Sequence variants of a minibinder against methylated-DNA--protein-cysteine methyltransferase

The starting design is a 63-residue helical minibinder that rests its first helix and a later loop against the target, the DNA repair protein methylated-DNA--protein-cysteine methyltransferase. All structures and binding outcomes described here are predicted, not measured.

Target sequence: MHEALLLLKKIPKGKVTTYGILAGICKTSPRAVGRIMKTNPYPEDYPCYKIVTSSGKVGNYSGKGGIKRKVYLIRKDGVPVIAGVIDKRNFYRFIK

Starting design: GPPIEGESEDMRIFLKVASEYYLEKVKNGLSYEDLRNILKAKGLDEEEIEALIEAVKRKLAAQ

Predicted complex (target, then binder):
């Protein structure tokens, strides 16, 4: 199980993270993180819907339902999404 | 999937930071072939590897 997937479980309710933040922790590229999320076999246990771009745009979702489902799941978790964008105050940066 | 996200900002920041890091290693003798192998092991694809190597080459030429 890739470290990036395990880190998803540490994101508190009401927070999301970015491809860049995870890439930095995992010492890989943001696109490589995206590929790992695309192949996530257990999205209910490893909530890959919580990863957005550094600008706050929600982006695509490889799970069933696409971007509409991703927005729904993010909002259900208590994170505001306005015109497809999440405020940086909702970004979780992980602490060692 | 999500790789287009941050295509402009996340990846640009990554390439800037990573090329600075690997520039020093190349100056100290790391070959570009070995660098490609390192980056492949870290999960980068061929397009990303070539972009990073090109960024390192540009920085080296500017010194």
């Amino acid at each position: 199980m890739h470290e990036a997937l395990l880190l998803l479980k540490k994101i508190p309710k009401g927070k999301v993270t970015t491809y860049g933040i995870l890439a930095g922790i995992c010492k890989t590229s943001p696109r490589a993180v995206g590929r790992i999320m695309k192949t996530n076999p257990y999205p209910e246990d490893y909530p890959c819907y919580k990863i957005v771009t550094s600008s706050g745009k929600v982006g695509n979702y490889s799970g069933k339902g696409g971007i509409k489902r991703k927005v729904y799941l993010i909002r259900k978790d208590g994170v505001p999404v306005i015109a497809g964008v999440i405020d940086k105050r909702n970004f979780y940066r992980f602490i060692k | 999937g999500p790789p287009i996200e941050g295509e402009s900002e996340d990846m640009r920041i990554f390439l800037k930071v990573a090329s600075e890091y690997y520039l020093e290693k190349v100056k100290n003798g790391l070959s570009y072939e070995d660098l490609r192998n390192i980056l492949k092991a870290k999960g980068l694809d061929e397009e990303e590897i070539e972009a990073l190597i090109e960024a390192v080459k540009r920085k080296l030429a500017a010194q």

On the binder's first helix, Asp10 hydrogen-bonds to target Gly20 and Ser54, and Phe14 lies against target Thr28, Ser29 and Pro30. Farther along the binder, Asp45 and Glu48 form salt bridges with target Arg35, and Glu47 with target Arg31. Each candidate is compared with the parent sequence, meaning the best design so far. Residues belong to the binder unless marked as the target's.

If the binder takes on D10A and M11Y, its engagement will likely be impaired. Alanine cannot make Asp10's side-chain hydrogen bonds, a possible cause, although tyrosine also adds bulk where Met11 only grazes target Pro30.

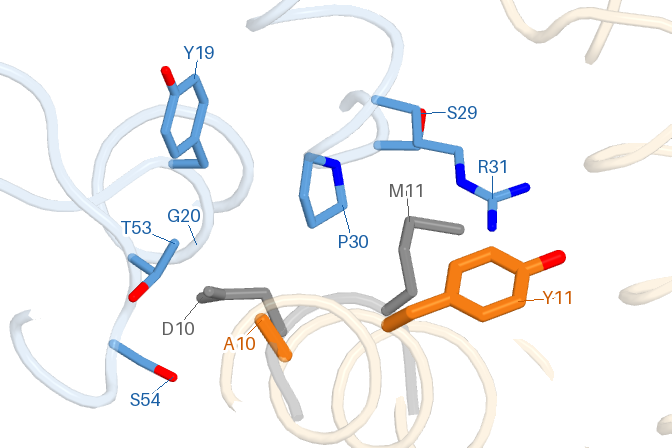
D10A and M11Y overlaid on the parent pose near target Gly20, Pro30 and Ser54, with old side chains gray, new ones orange and target residues blue. Each close-up shows one of several predicted models, with close polar atoms joined by dashes; some don't hold up in repeat predictions, and the text doesn't count them.

In the modeled complex, the K42Q/D45A candidate binds less favorably than the parent sequence. Lys42 bonds to target Thr28 through its backbone, which glutamine could also do, so removing Asp45's charge beside target Arg35 seems the likelier cost.

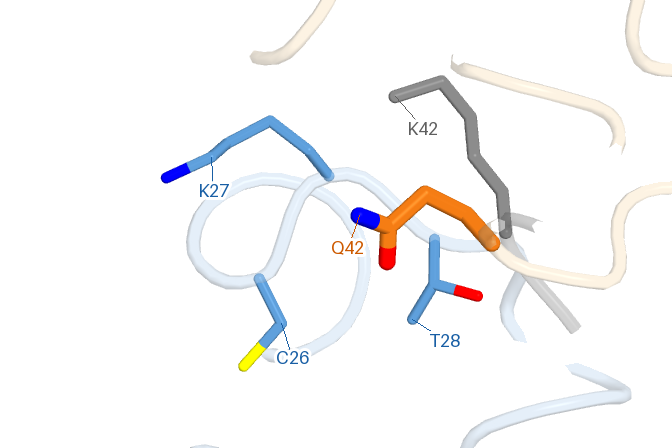
K42Q beside target Cys26, Lys27 and Thr28.

The P3A/E7K candidate's predicted affinity sinks below that of the parent sequence. In the N-terminal loop, Pro3 has no lasting contact and Glu7 only brushes target Arg31, so the contacts offer little explanation.

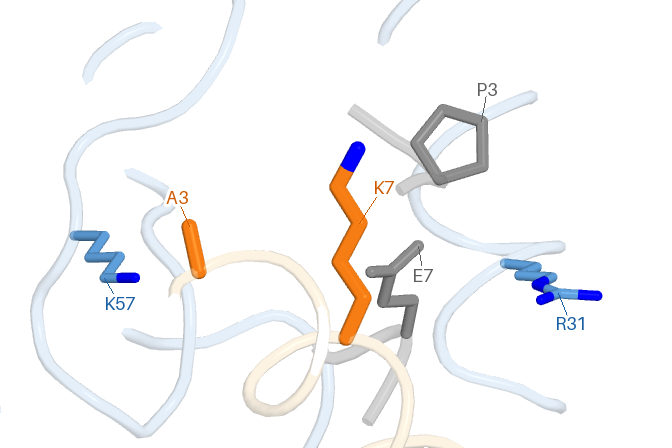
P3A and E7K overlaid on the parent pose near target Arg31 and Lys57.

F14Y with E48Q is predicted to reduce affinity. Tyrosine adds a hydroxyl to a ring lying against target Thr28 through Pro30, while glutamine removes the third-helix charge paired with target Arg35. Either could be responsible.

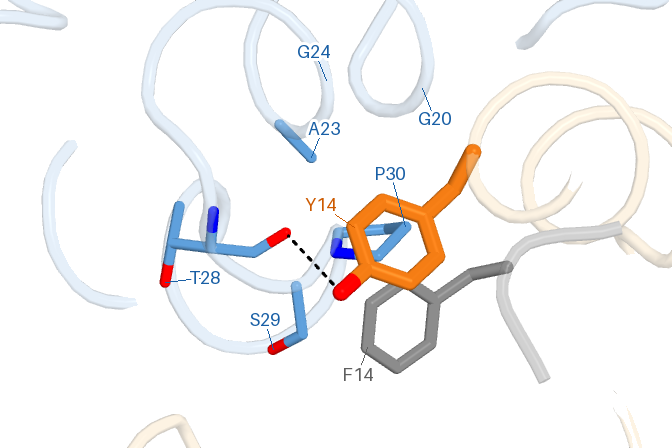
F14Y beside target Thr28, Ser29 and Pro30.

Modeling suggests that D10L with M11W loosens binding. No reliable placement emerges, but leucine, though close to aspartate in size, cannot supply its hydrogen bonds to target Gly20 and Ser54. The bulky tryptophan may also contribute.

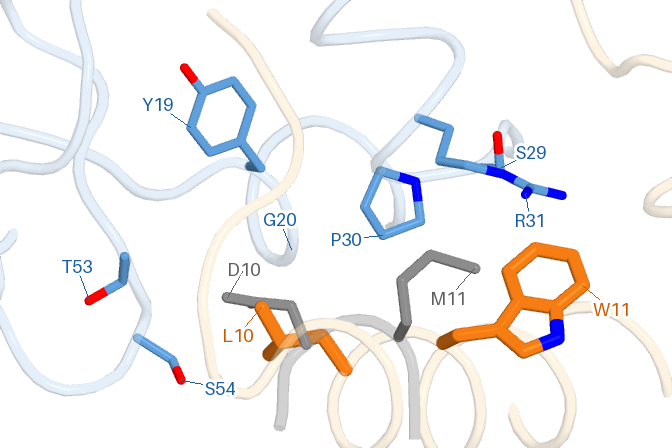
D10L and M11W near target Gly20, Pro30 and Ser54.

Grafting E9D and D45S onto the parent sequence is expected to loosen its grip. Glu9 hardly reaches target Ser54, so the more plausible cause is that serine cannot replace Asp45's salt bridge to target Arg35.

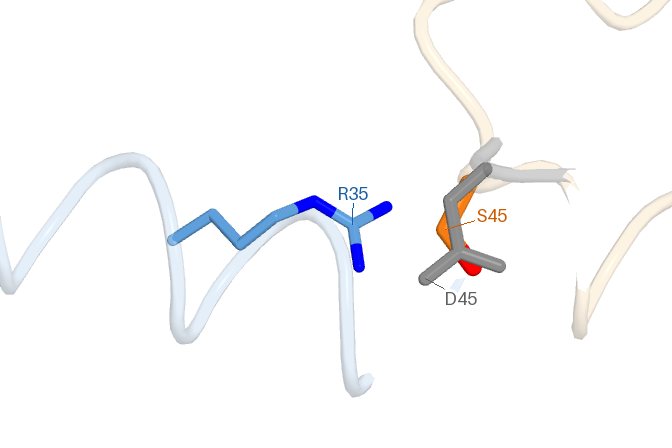
D45S overlaid on the parent pose beside target Arg35.

With M11V and V17I, the binder's predicted engagement is enhanced. Val11, like methionine, only skims target Pro30, but Ile17, one carbon larger than valine, gives the first helix a contact with target Gly24. The binder shifts, and Asp10 gains contacts with target Tyr19 and Thr53. Better seating of the helix may explain the gain, and both replacements are carried forward.

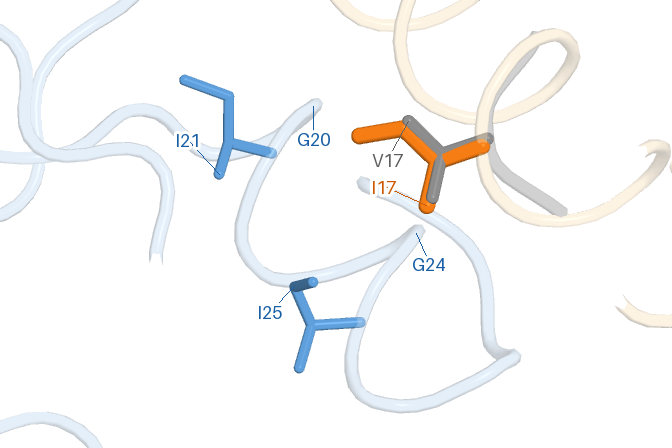
V17I near target Ile21 and Gly24, with the parent overlaid on the new pose.

In the computed complex, the I4Y/L44T candidate binds more favorably than the parent sequence. Where Ile4 has no stable contact, Tyr4 spreads its ring over target Tyr19, Pro30, Arg31 and Gly34. Thr44 exchanges leucine's packing against target Thr28 for a hydrogen bond, and Pro2 and Glu7 gain bonds to target Asn60 and Ser54, respectively. Either loop replacement could be helping, and both are kept.

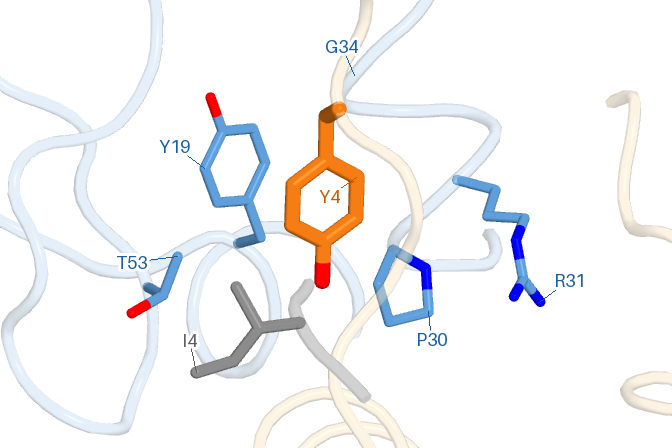
I4Y among target Tyr19, Pro30, Arg31 and Gly34, with the parent overlaid on the new pose.

The Y4P/T44L candidate's computed affinity falls below that of the parent sequence. Proline loses all of Tyr4's packing, and neighboring Pro2 and Glu7 lose hydrogen bonds, suggesting a less securely held loop. Leu44 also gives up the bond to target Thr28.

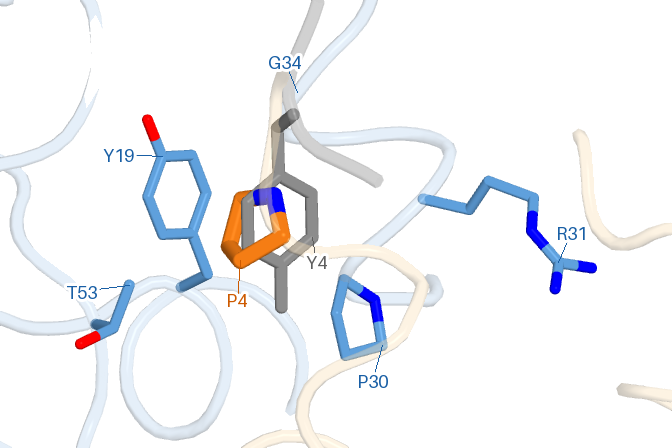
Y4P near target Tyr19, Pro30, Arg31 and Gly34.

Y22G with D45N is predicted to reduce affinity sharply. Glycine removes the ring resting on target Lys27 and may destabilize the first helix. Asparagine keeps Asp45's shape but lacks the charge that pairs with target Arg35.

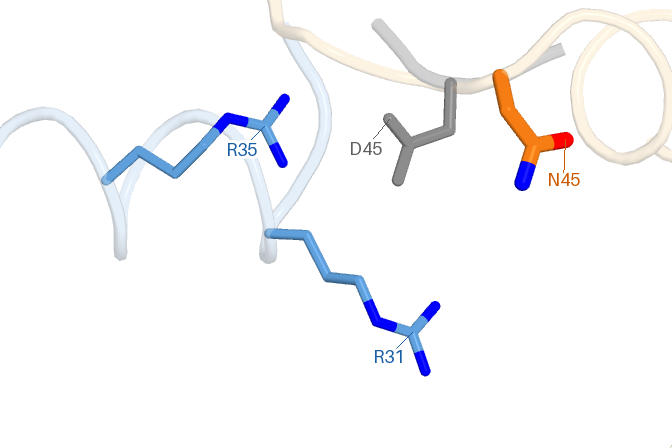
D45N overlaid on the parent pose near target Arg31 and Arg35.

Modeling suggests that E9P with F14H greatly loosens binding. Proline may distort the first helix where Glu9 meets target Ser54. Histidine, smaller and more polar than Phe14, may cover target Ala23 and Thr28 through Pro30 poorly, though no dependable structure is available to check either idea.

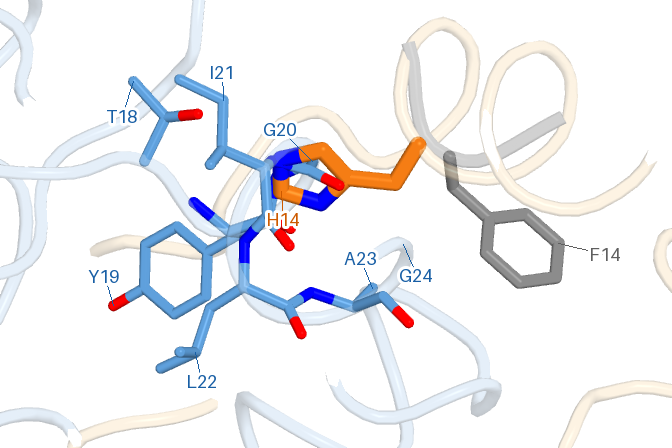
F14H overlaid on the parent pose near target Gly20, Ala23 and Gly24.

Introducing D10I and F14Q is expected to weaken the binder's grip severely. Isoleucine puts hydrocarbon where aspartate bonds to target Gly20 and Ser54, and glutamine puts a flexible amide where an aromatic ring covers target Pro30. Both plausibly mismatch the surface they face.

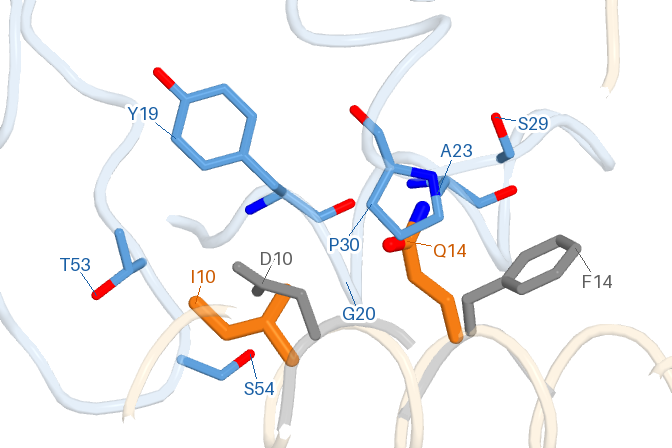
D10I and F14Q overlaid on the parent pose near target Gly20, Pro30 and Ser54.

If the binder takes on Y4M and D45I, its engagement is predicted to be greatly impaired. Tyr4's broad packing and Asp45's salt bridge to target Arg35 both disappear, and each new side chain merely grazes target Arg31. Flexible or branched nonpolar groups appear to be poor substitutes here.

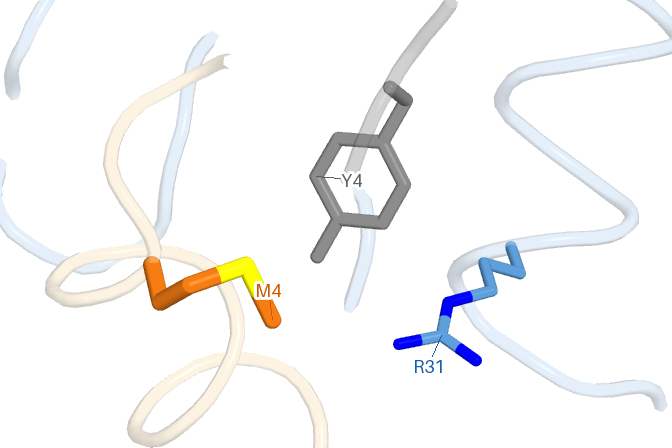
Y4M near target Arg31, with the parent overlaid on the new pose.

In the modeled complex, the Y4P/V11Y candidate binds far less favorably than the parent sequence. Proline again forfeits the ring's packing, while Tyr11, despite its size, scarcely meets target Pro30. New contacts elsewhere, including a bond from Lys42 to target Cys26, apparently fail to compensate.

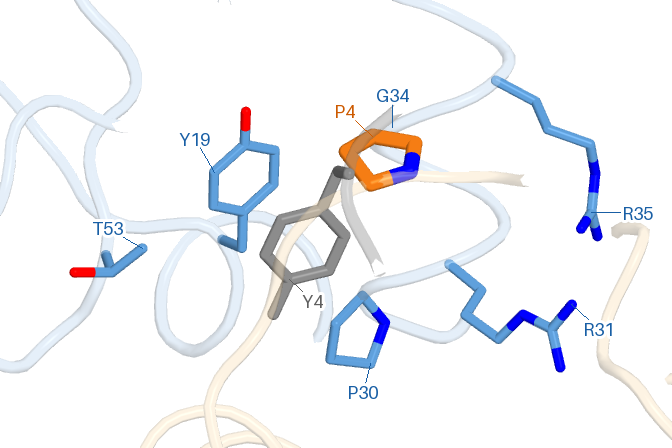
Y4P near target Tyr19, Pro30, Arg31 and Arg35.

The P3W/E7L candidate's predicted affinity drops far below that of the parent sequence. In this parent, Glu7 hydrogen-bonds to target Thr53, Ser54 and Ser55, which a leucine side chain cannot do. That loss is a likely cause, although tryptophan could also disturb the loop near target Lys38 and Asn60.

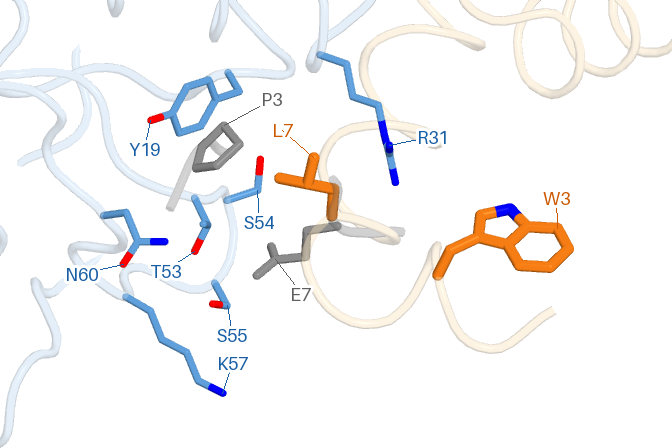
P3W and E7L near target Thr53, Ser55 and Asn60.

G6Y with T44L is predicted to enhance affinity. Where Gly6 only brushes target Arg31, Tyr6 lies against target Tyr19, Pro30 and Arg31, taking over the Pro30 contact from Tyr4. Leu44 touches target Thr28 without threonine's hydrogen bond. The added aromatic surface may drive the gain, but neither replacement is tested alone. Both are carried forward.

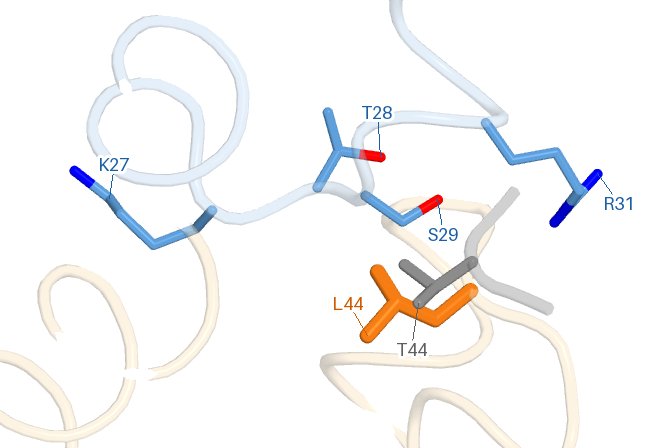
T44L beside target Thr28, Ser29 and Arg31.

The modeled complex suggests that Y6D with L44M loosens binding substantially. The small, charged Asp6 leaves the patch that tyrosine covers, the binder shifts, and Glu7 loses its bonds to target Thr53 and Ser55. Met44 still rests against target Thr28, which points tentatively to the missing ring.

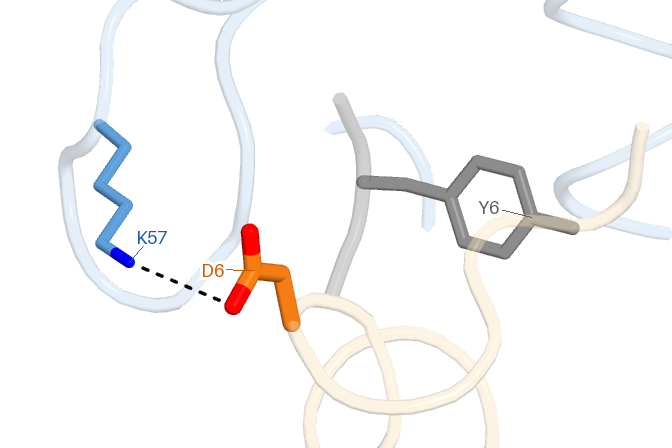
Y6D near target Lys57, with the parent overlaid on the new pose.

The best design of the series carries I4Y, G6Y, M11V and V17I, with position 44 back at leucine. It is predicted to bind far better than the starting design, and its interface is modeled with confidence.

Best design: GPPYEYESEDVRIFLKIASEYYLEKVKNGLSYEDLRNILKAKGLDEEEIEALIEAVKRKLAAQ

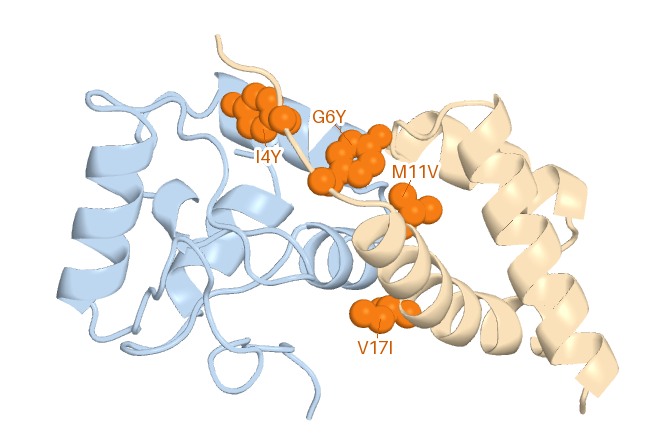
The whole complex, with the target pale blue, the binder pale orange and side chains that differ from the start as orange spheres.

The predictions favor a binder that surrounds target Pro30 with aromatic rings and anchors them with acidic side chains. Tyr6 and Phe14 both meet that proline, while Tyr4 covers target Gly34, Met37 and Lys38. Asp10 hydrogen-bonds to the backbone of target Tyr19, Gly20 and Ser54, and Glu7 engages target Thr53, Ser55 and Lys57. Asp45 and Glu48 pair with a target arginine, Arg31 in the best design. Nonpolar residues complete the fit, with Ile17 against target Ile21 and Gly24, a compact valine at position 11, and leucine beside target Thr28 at position 44, where threonine also appears acceptable.

The predictions disfavor removing the rings at positions 4 and 6, making position 14 more polar, losing the acids at 7, 10, 45 or 48, placing large aromatics at 11, and putting glycine or proline in the first helix. Because every candidate carries two replacements, each of these single-position preferences remains an inference.